Researcher: This site on S100 calcium binding protein B, from Monotremata, sets exposed hydrophobic side chains among charged ones. How can an antibody Fv cover the greasy surface while satisfying the polar groups around it?

The target sequence: MSDLEKAMITIIETFHNYSGREGDKFKLKKSELKELINNELSQFLGEIKEQETVDKVMDTLDADGDAQCDFQEFVVFISMITAACHEVREHE

The starting design: VH: EVQLVESGGGLVQPGGSLRLSCAASGYTFEDYKTNWVRQAPGKGLEWVGDIQNDNETTNYNQNFKDRFTISRDKSKNTAYLQMNSLRAEDTAVYYCARRGPFDVLLPRFDYWGQGTLVTVSS VL: DIQMTQSPSSLSASVGDRVTITCRASESNNFLNPLLMNWFQQKPGKAPKLLIYSTFFLASGVPSRFSGSGSGTDFTLTISSLQPEDFATYYCHQLMSPDLAFGQGTKVEIK

Modelled complex:
């Protein structure tokens, strides 16, 4: 399995590690998204401390309006982060 | 504590030259870009350019590229803005700001100096 | 060249008001990554201060009454309950190559 394929499996596993904690095991609620960001993405995004920040991030990701983040929405989020980091590195 | 201190501003005649300094302290200078941003009286912020402090790679706002040069001296933790062929419209407060560190994947403009005033008039 | 246009250019408000400031890219079909959008606060005679980075995230020491949102070409800064220390000029800023650009600013004044 290539390094790219391993990275994609890691993305899938990370999502399910957090979505599988409470409630709908196939979606991230706000508390699970906050924990995922703070534990797994803090070098990219910093730490979320404020509920309003979580609310705004979720509002942006939540295409179907159910106040939860499904896997497709999560992949879009990962793509946003990756593209931003790529843009910053080209500027450097 | 992180500090950036601009110096070298003053009154200069049109067509003249001036070199601004940005002295940095309280952080690892080489891990950051130093940026120059100016603000004309009563106007908004305008990015002038930046320098990567470890290797001197520079980027410029195209409006300034032929007249302004950014450099740095690592031994002094200092960046410079050399301004040539100055015009009245270059009158502004000139700020330096850092962006970094480079090993953080989304580096931020977190600290700015207090600015130095450049006045270009006869 | 991408220009950032803020709306309004100025506003007057009272302590306790909810204030919303908008930042829009000049070309309607340009897509901006929200993680590259920032907001700065500047008080008279002072340097700008980072307020919000990556559209959503508060810089260190910034009160929770500040929030940001947006995607695509439209981005907003909201102050939920304006305080006396919030009277300032606010700038949006983008880190998209080839241009690093500030909005023209929005001045928030006491009513």
């Amino acid at each position: 399995m290539s390094d790219l394929e391993k990275a994609m499996i890691t993305i899938i596993e990370t999502f399910h590690n957090y979505s599988g904690r409470e409630g709908d095991k196939f979606k991230l609620k706000k508390s699970e998204l906050k924990e995922l960001i703070n534990n797994e993405l803090s070098q990219f995004l910093g730490e979320i401390k404020e509920q309003e920040t979580v609310d705004k991030v979720m509002d942006t990701l939540d295409a179907d309006g159910d106040a939860q983040c499904d896997f497709q929405e999560f992949v879009v989020f990962i793509s946003m982060i990756t593209a931003a980091c790529h843009e910053v590195r080209e500027h450097e | 504590e992180v500090q950036l201190v601009e110096s070298g501003g003053g009154l200069v005649q049109p067509g003249g030259s001036l070199r601004l300094s940005c002295a940095a302290s309280g952080y690892t200078f080489e891990d950051y870009k130093t940026n120059w941003v100016r603000q004309a009286p009563g106007k908004g912020l305008e990015w002038v350019g930046d320098i990567q402090n470890d290797n001197e790679t520079t980027n410029y706002n195209q409006n300034f590229k032929d007249r302004f040069t950014i450099s740095r001296d690592k031994s002094k933790n200092t960046a410079y803005l050399q301004m040539n062929s100055l015009r009245a419209e270059d009158t502004a407060v000139y700020y330096c700001a850092r962006r970094g560190p480079f090993d953080v994947l989304l580096p931020r403009f977190d600290y700015w100096g207090q600015g130095t005033l450049v006045t270009v008039s006869s | 060249d991408i220009q950032m246009t803020q709306s309004p250019s100025s506003l007057s408000a009272s302590v306790g008001d909810r204030v919303t400031i908008t930042c829009r890219a000049s070309e309607s079909n340009n897509f901006l990554n929200p993680l590259l959008m920032n907001w700065f606060q500047q008080k008279p005679g002072k340097a700008p201060k980072l307020l919000i980075y990556s559209t959503f995230f508060l810089a260190s020491g910034v009160p929770s009454r500040f929030s940001g949102s947006g995607s695509g070409t439209d981005f907003t800064l909201t102050i939920s309950s304006l305080q006396p220390e919030d009277f300032a000029t606010y700038y949006c800023h983008q880190l998209m190559s080839p241009d690093l650009a500030f909005g023209q600013g929005t001045k928030v004044e006491i009513k």

Modeller: Every structure and outcome here is computed rather than measured, so even a plausible effect on binding is only a prediction. Numbering is sequential along each chain. At the start, light-chain CDR-L1 and CDR-L2 cover a patch including target Leu45, Val57 and Met80, while heavy-chain CDR-H3 reaches target Phe44, Cys85 and Val88.

Researcher: What happens with heavy-chain Leu106Phe and light-chain Asn33Leu?

Modeller: Predicted affinity is much lower, and the variant has no reliable pose. Leu106 originally rests on target Ala84 and Cys85, and Asn33 hydrogen-bonds to the backbone of target Met80. A ring may crowd the first spot, and a leucine side chain cannot make that bond. Either could be responsible.

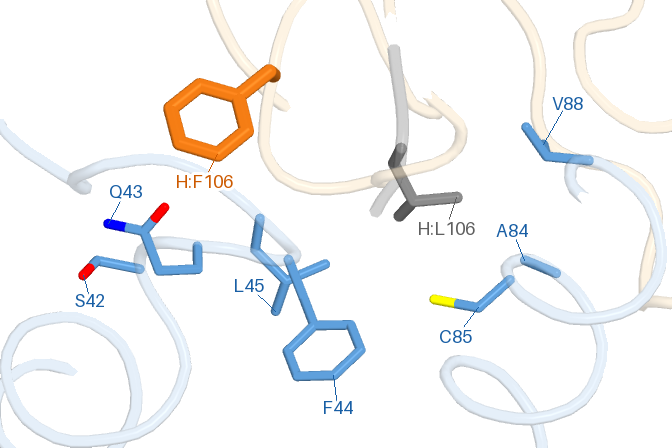
Heavy-chain Leu106Phe, overlaid on the earlier pose near target Phe44, Ala84 and Cys85, with the old side chain gray, the new one orange and target residues blue. Here and below, any dashes link polar atoms that lie close in one sampled model; some don't hold up in repeat predictions, and the text doesn't count them.

Researcher: And heavy-chain Asp103Phe with Pro107His?

Modeller: Predicted affinity is higher, and this becomes the working design. Asp103 has no stable contact, whereas Phe103 meets target Phe44, plausibly a good aromatic pairing. His107 gives up the proline's contact with target Val88. The loop also resettles: heavy-chain Phe102 gains target Cys85 and Arg89, Leu105 bonds backbone to backbone with target Phe44, and Leu106 leaves target Ala84 and Cys85. The mutations' separate shares are unknown.

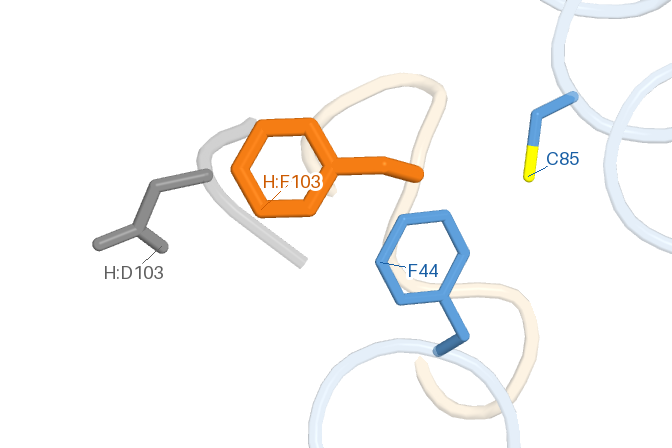
Heavy-chain Asp103Phe beside target Phe44 and Cys85, with the old binder overlaid on the new pose.

Researcher: How about heavy-chain Arg108Glu with light-chain Leu95Phe?

Modeller: The pair gives much lower predicted affinity and no trustworthy pose. Arg108 only grazes target Val88 and Glu92, and Leu95 has no consistent contact. Glutamate might repel target Glu92, or the ring might not fit, but the contacts cannot settle it.

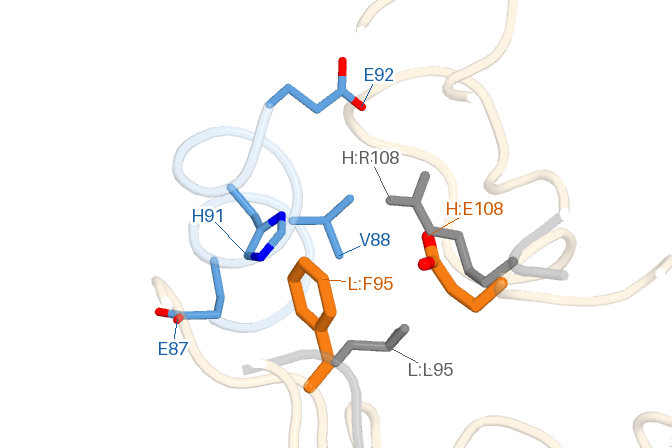
Light-chain Leu95Phe and heavy-chain Arg108Glu near target Glu87, Val88, His91 and Glu92.

Researcher: What do heavy-chain Gln52Asn and Phe102Leu do?

Modeller: Predicted affinity is about the same, so neither is kept. Phe102 lies across target Cys85, Val88 and Arg89, while the smaller leucine sits against target Glu92, which Asn52 now brushes. Heavy-chain Phe103 moves from target Phe44 to Arg89, and Leu105 picks up target Val88, so neighbours may be compensating.

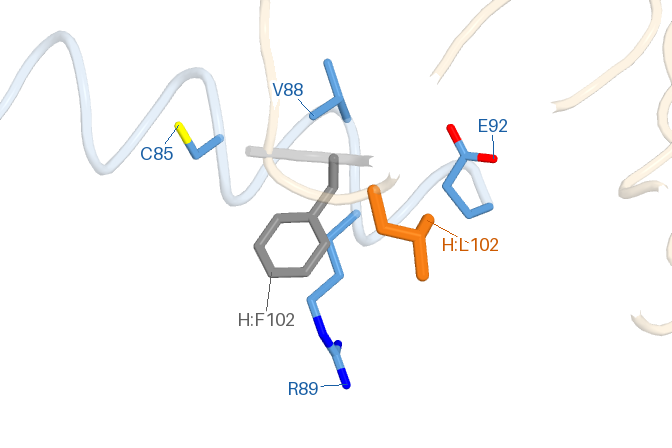
Heavy-chain Phe102Leu with target Cys85, Val88, Arg89 and Glu92.

Researcher: And heavy-chain Phe103Met with light-chain Phe57Ile?

Modeller: This variant is set aside with lower predicted affinity. Met103 still touches target Phe44. Ile57 keeps target Leu45, Ile48 and Thr53 but misses Val57, and light-chain Ser67 loses its hydrogen bond to target Glu52. Both mutations remove a broad aromatic face, which may loosen the packing.

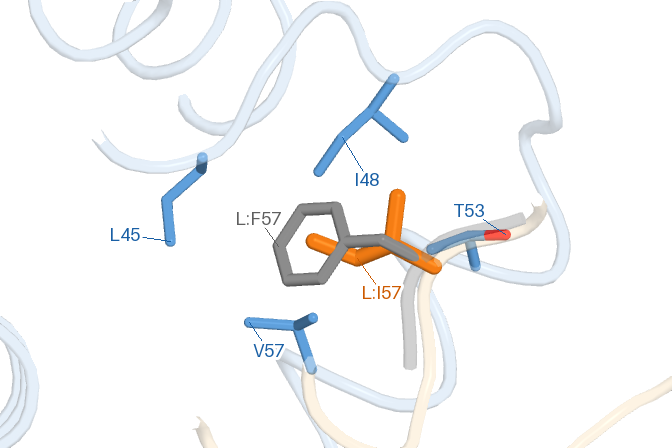
Light-chain Phe57Ile with target Leu45, Ile48, Thr53 and Val57.

Researcher: What about heavy-chain Lys33Thr with light-chain Met96Arg?

Modeller: Predicted affinity hardly moves, and the working design stays. The short threonine loses the lysine's contact with target Glu92. Arg96 lies against target Glu87 as methionine does, with no salt bridge evident despite the opposite charges. Light-chain Ser97 gains a backbone hydrogen bond to target Glu87, without net benefit.

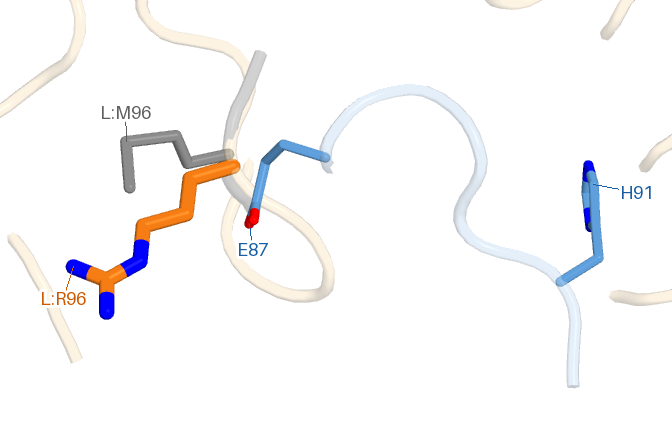
Light-chain Met96Arg near target Glu87 and His91.

Researcher: And light-chain Leu35Met with Phe57Leu?

Modeller: There is no real change in predicted affinity, and neither carries forward. Met35 covers target Met80, Ile81 and Ala84 just as leucine does. Leu57 holds target Leu45 and Ile48 but loses Thr53 and Val57. A ring at light-chain 57 thus seems dispensable, which casts some suspicion on heavy-chain Phe103Met in the earlier pair.

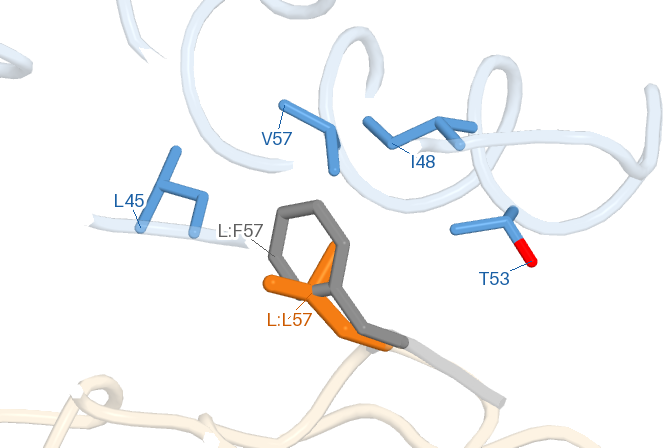
Light-chain Phe57Leu with target Leu45, Ile48, Thr53 and Val57.

Researcher: How do heavy-chain Lys33His and Leu106Arg fare?

Modeller: They give higher predicted affinity, and both enter the working design. His33 keeps the contact with target Glu92. Leu106 by now only skims target Phe44, whereas Arg106 hydrogen-bonds to the backbone of target Ser42 and lies against Gly46. A long hydrogen-bond donor plausibly suits this helix end, though neither mutation appears alone.

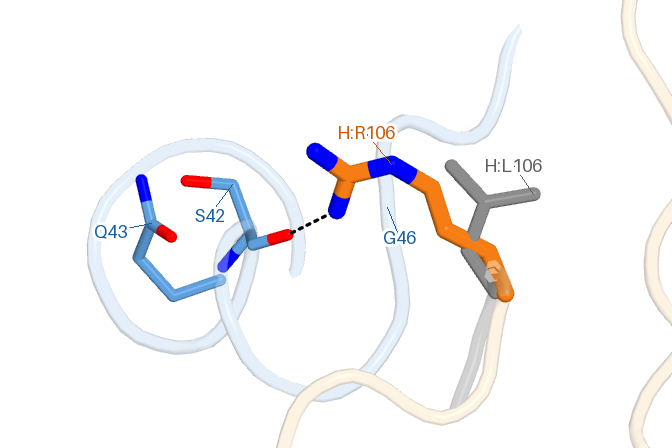
Heavy-chain Leu106Arg with target Ser42, Gln43 and Gly46.

Researcher: What follows from heavy-chain Val104Ala and Arg108Thr?

Modeller: Predicted affinity is essentially level, so both are dropped. Alanine, like valine, only grazes target Gln43 and Phe44. Thr108 loses the arginine's contact with target Val88, and heavy-chain Arg106 leaves target Gly46. Neither bulk at 104 nor positive charge at 108 appears essential.

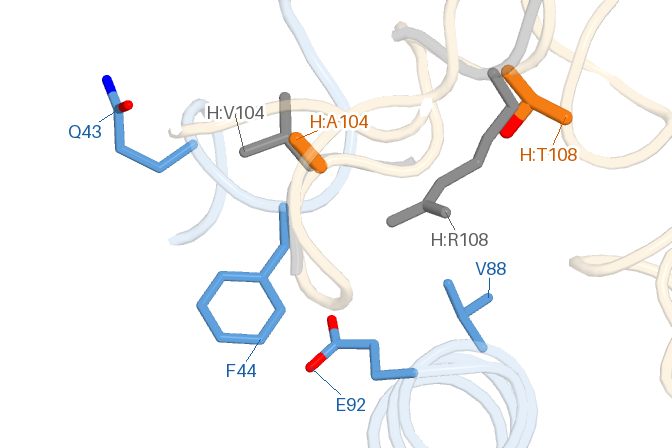
Heavy-chain Val104Ala and Arg108Thr near target Gln43, Phe44, Val88 and Glu92.

Researcher: And light-chain Ser97Gly with Pro98Gly?

Modeller: Predicted affinity is higher, and the working design takes both. Previously Ser97 just brushes target His91 and Pro98 makes no lasting contact. Now the backbone of Gly97 hydrogen-bonds to target Glu87, and that of Gly98 to target His91. Heavy-chain Trp47 and Asp50 also engage that histidine, by packing and a hydrogen bond respectively. Glycine allows more backbone angles, and removing proline frees an amide NH, so CDR-L3 probably fits this helix end more closely.

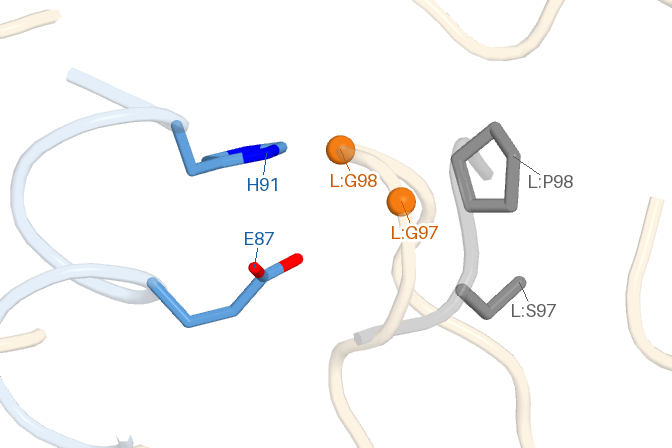
Light-chain Ser97Gly and Pro98Gly with target Glu87 and His91, the old binder overlaid on the new pose.

Researcher: What about heavy-chain Phe103Leu with Arg106Leu?

Modeller: Much lower predicted affinity rules this variant out. Leu103 still meets target Phe44, but without a ring. Leu106 keeps target Gly46 and makes a backbone bond to target Phe44, yet the bond to target Ser42 is gone. This fits a preference for phenylalanine at 103, arginine at 106, or both.

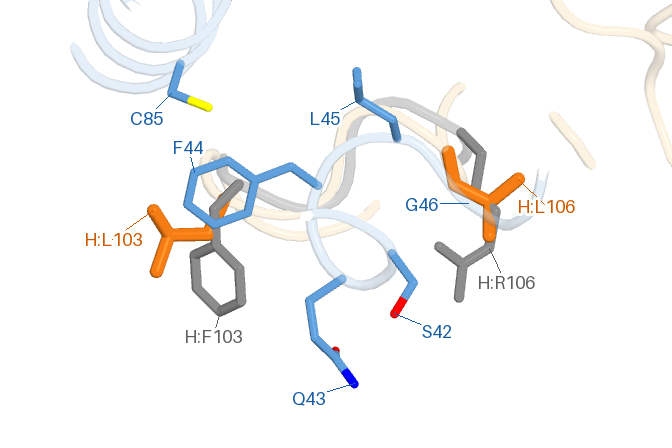
Heavy-chain Arg106Leu and Phe103Leu near target Ser42, Phe44 and Gly46.

Researcher: And heavy-chain Arg99Gly with Phe102Leu?

Modeller: Predicted affinity is far lower, with no dependable pose. Arg99 only lightly touches target Val88, His91 and Glu92, but may support CDR-H3. The ring covering target Cys85, Val88 and Arg89 goes too. Phe102Leu is tolerated in an earlier background, so it cannot simply take the blame.

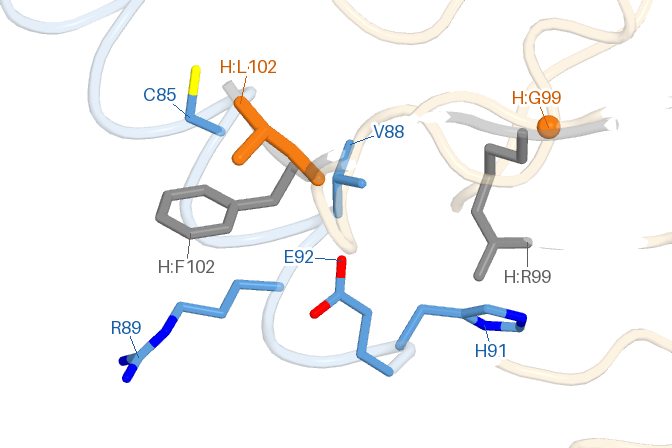
Heavy-chain Phe102Leu and Arg99Gly, overlaid on the earlier pose near target Cys85, Val88, Arg89, His91 and Glu92.

Researcher: What if heavy-chain Phe102Leu comes with Val104Ile?

Modeller: Here too predicted affinity is much lower. Leu102 keeps target Arg89 and reaches Glu92, but leaves Cys85 and Val88. Ile104 remains at the fringe of target Gln43 and Phe44. The ring may matter more in this working design than before, or isoleucine may disturb the loop.

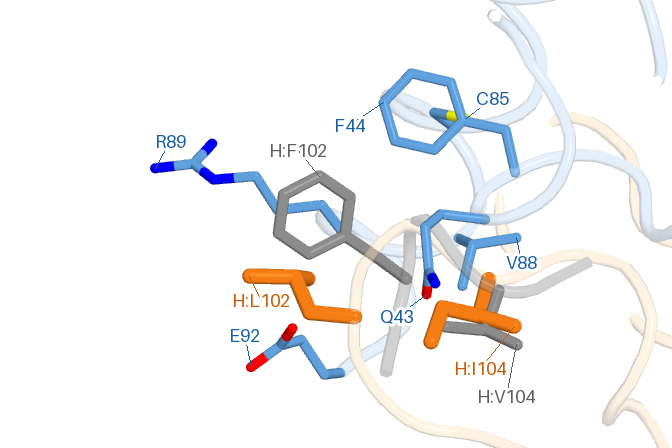
Heavy-chain Phe102Leu and Val104Ile near target Phe44, Cys85, Val88, Arg89 and Glu92.

Researcher: How about heavy-chain Phe102Tyr with light-chain Tyr53Met?

Modeller: The result is far lower predicted affinity and no credible pose. Tyr53 rests on target Leu45 and hydrogen-bonds to its backbone, which methionine cannot reproduce. Tyr102 adds a hydroxyl that may fit poorly by target Cys85 and Val88. The two effects cannot be separated.

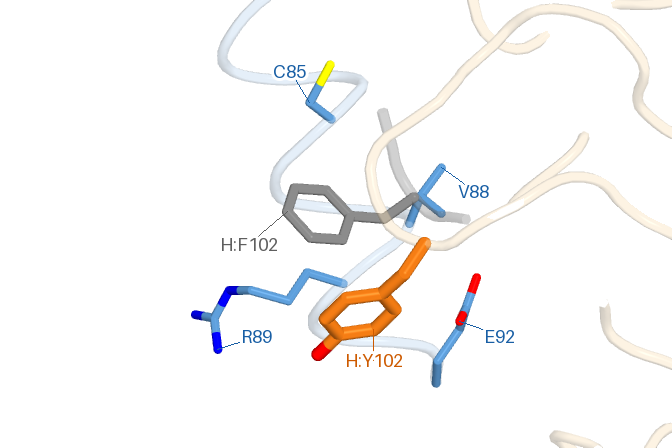
Heavy-chain Phe102Tyr with target Cys85, Val88, Arg89 and Glu92.

Researcher: And heavy-chain Asn53Arg with His107Asn?

Modeller: Predicted affinity is lower, so the working design stands. Arg53 only grazes target Glu92, and neither the original Asn53 nor either residue at 107 has a steady contact. Heavy-chain Gln52 gains a bond to the backbone of target His91 as Asn59 loses one, and light-chain Leu35 leaves target Leu45. These exchanges do not clearly explain the decline.

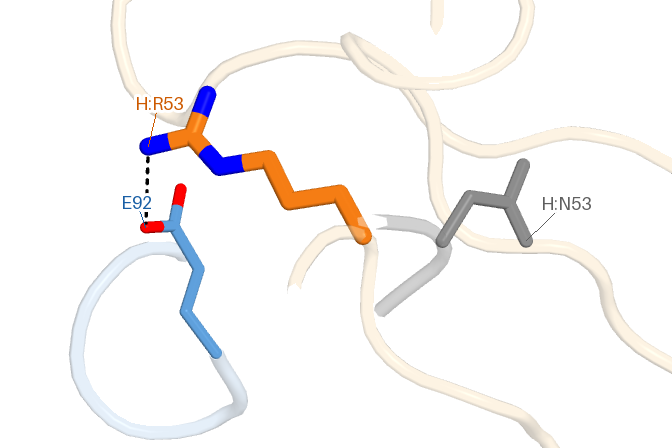
Heavy-chain Asn53Arg near target Glu92.

Researcher: Which design is best overall?

Modeller: The one carrying heavy-chain Lys33His, Asp103Phe, Leu106Arg and Pro107His, with light-chain Ser97Gly and Pro98Gly. Its predicted affinity is much higher than the starting design's, with moderate confidence in the modelled interface.

Its sequence: VH: EVQLVESGGGLVQPGGSLRLSCAASGYTFEDYHTNWVRQAPGKGLEWVGDIQNDNETTNYNQNFKDRFTISRDKSKNTAYLQMNSLRAEDTAVYYCARRGPFFVLRHRFDYWGQGTLVTVSS VL: DIQMTQSPSSLSASVGDRVTITCRASESNNFLNPLLMNWFQQKPGKAPKLLIYSTFFLASGVPSRFSGSGSGTDFTLTISSLQPEDFATYYCHQLMGGDLAFGQGTKVEIK

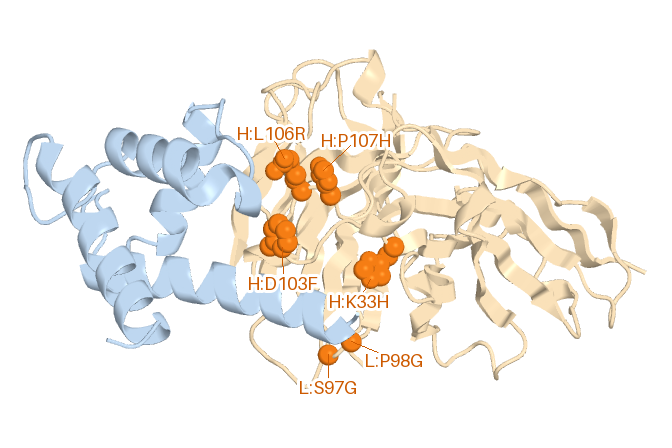
The whole final complex, with the target pale blue, the binder pale orange and side chains that differ from the start as orange spheres.

Researcher: So what does this target want from a binder?

Modeller: The predictions favor hydrophobic cover with hydrogen bonds at its edges. In the heavy chain, that means phenylalanine at 103 against target Phe44, phenylalanine at 102 across target Cys85, Val88 and Arg89, and arginine at 106 reaching the backbone of target Ser42. Light-chain 35 and 57 suit hydrophobic side chains, with some latitude, while light-chain Asn33 and Tyr53 bond to the target backbone at Met80 and Leu45. Glycines at light-chain 97 and 98 offer backbone bonds to target Glu87 and His91, with heavy-chain Trp47, Asp50 and Asn59 surrounding the histidine.

The predictions argue against giving up those heavy-chain rings or the bonds to the target backbone, and variants adding arginine near target Glu87 or Glu92 show no gain. Since the mutations all come in pairs, each single-position preference remains an inference.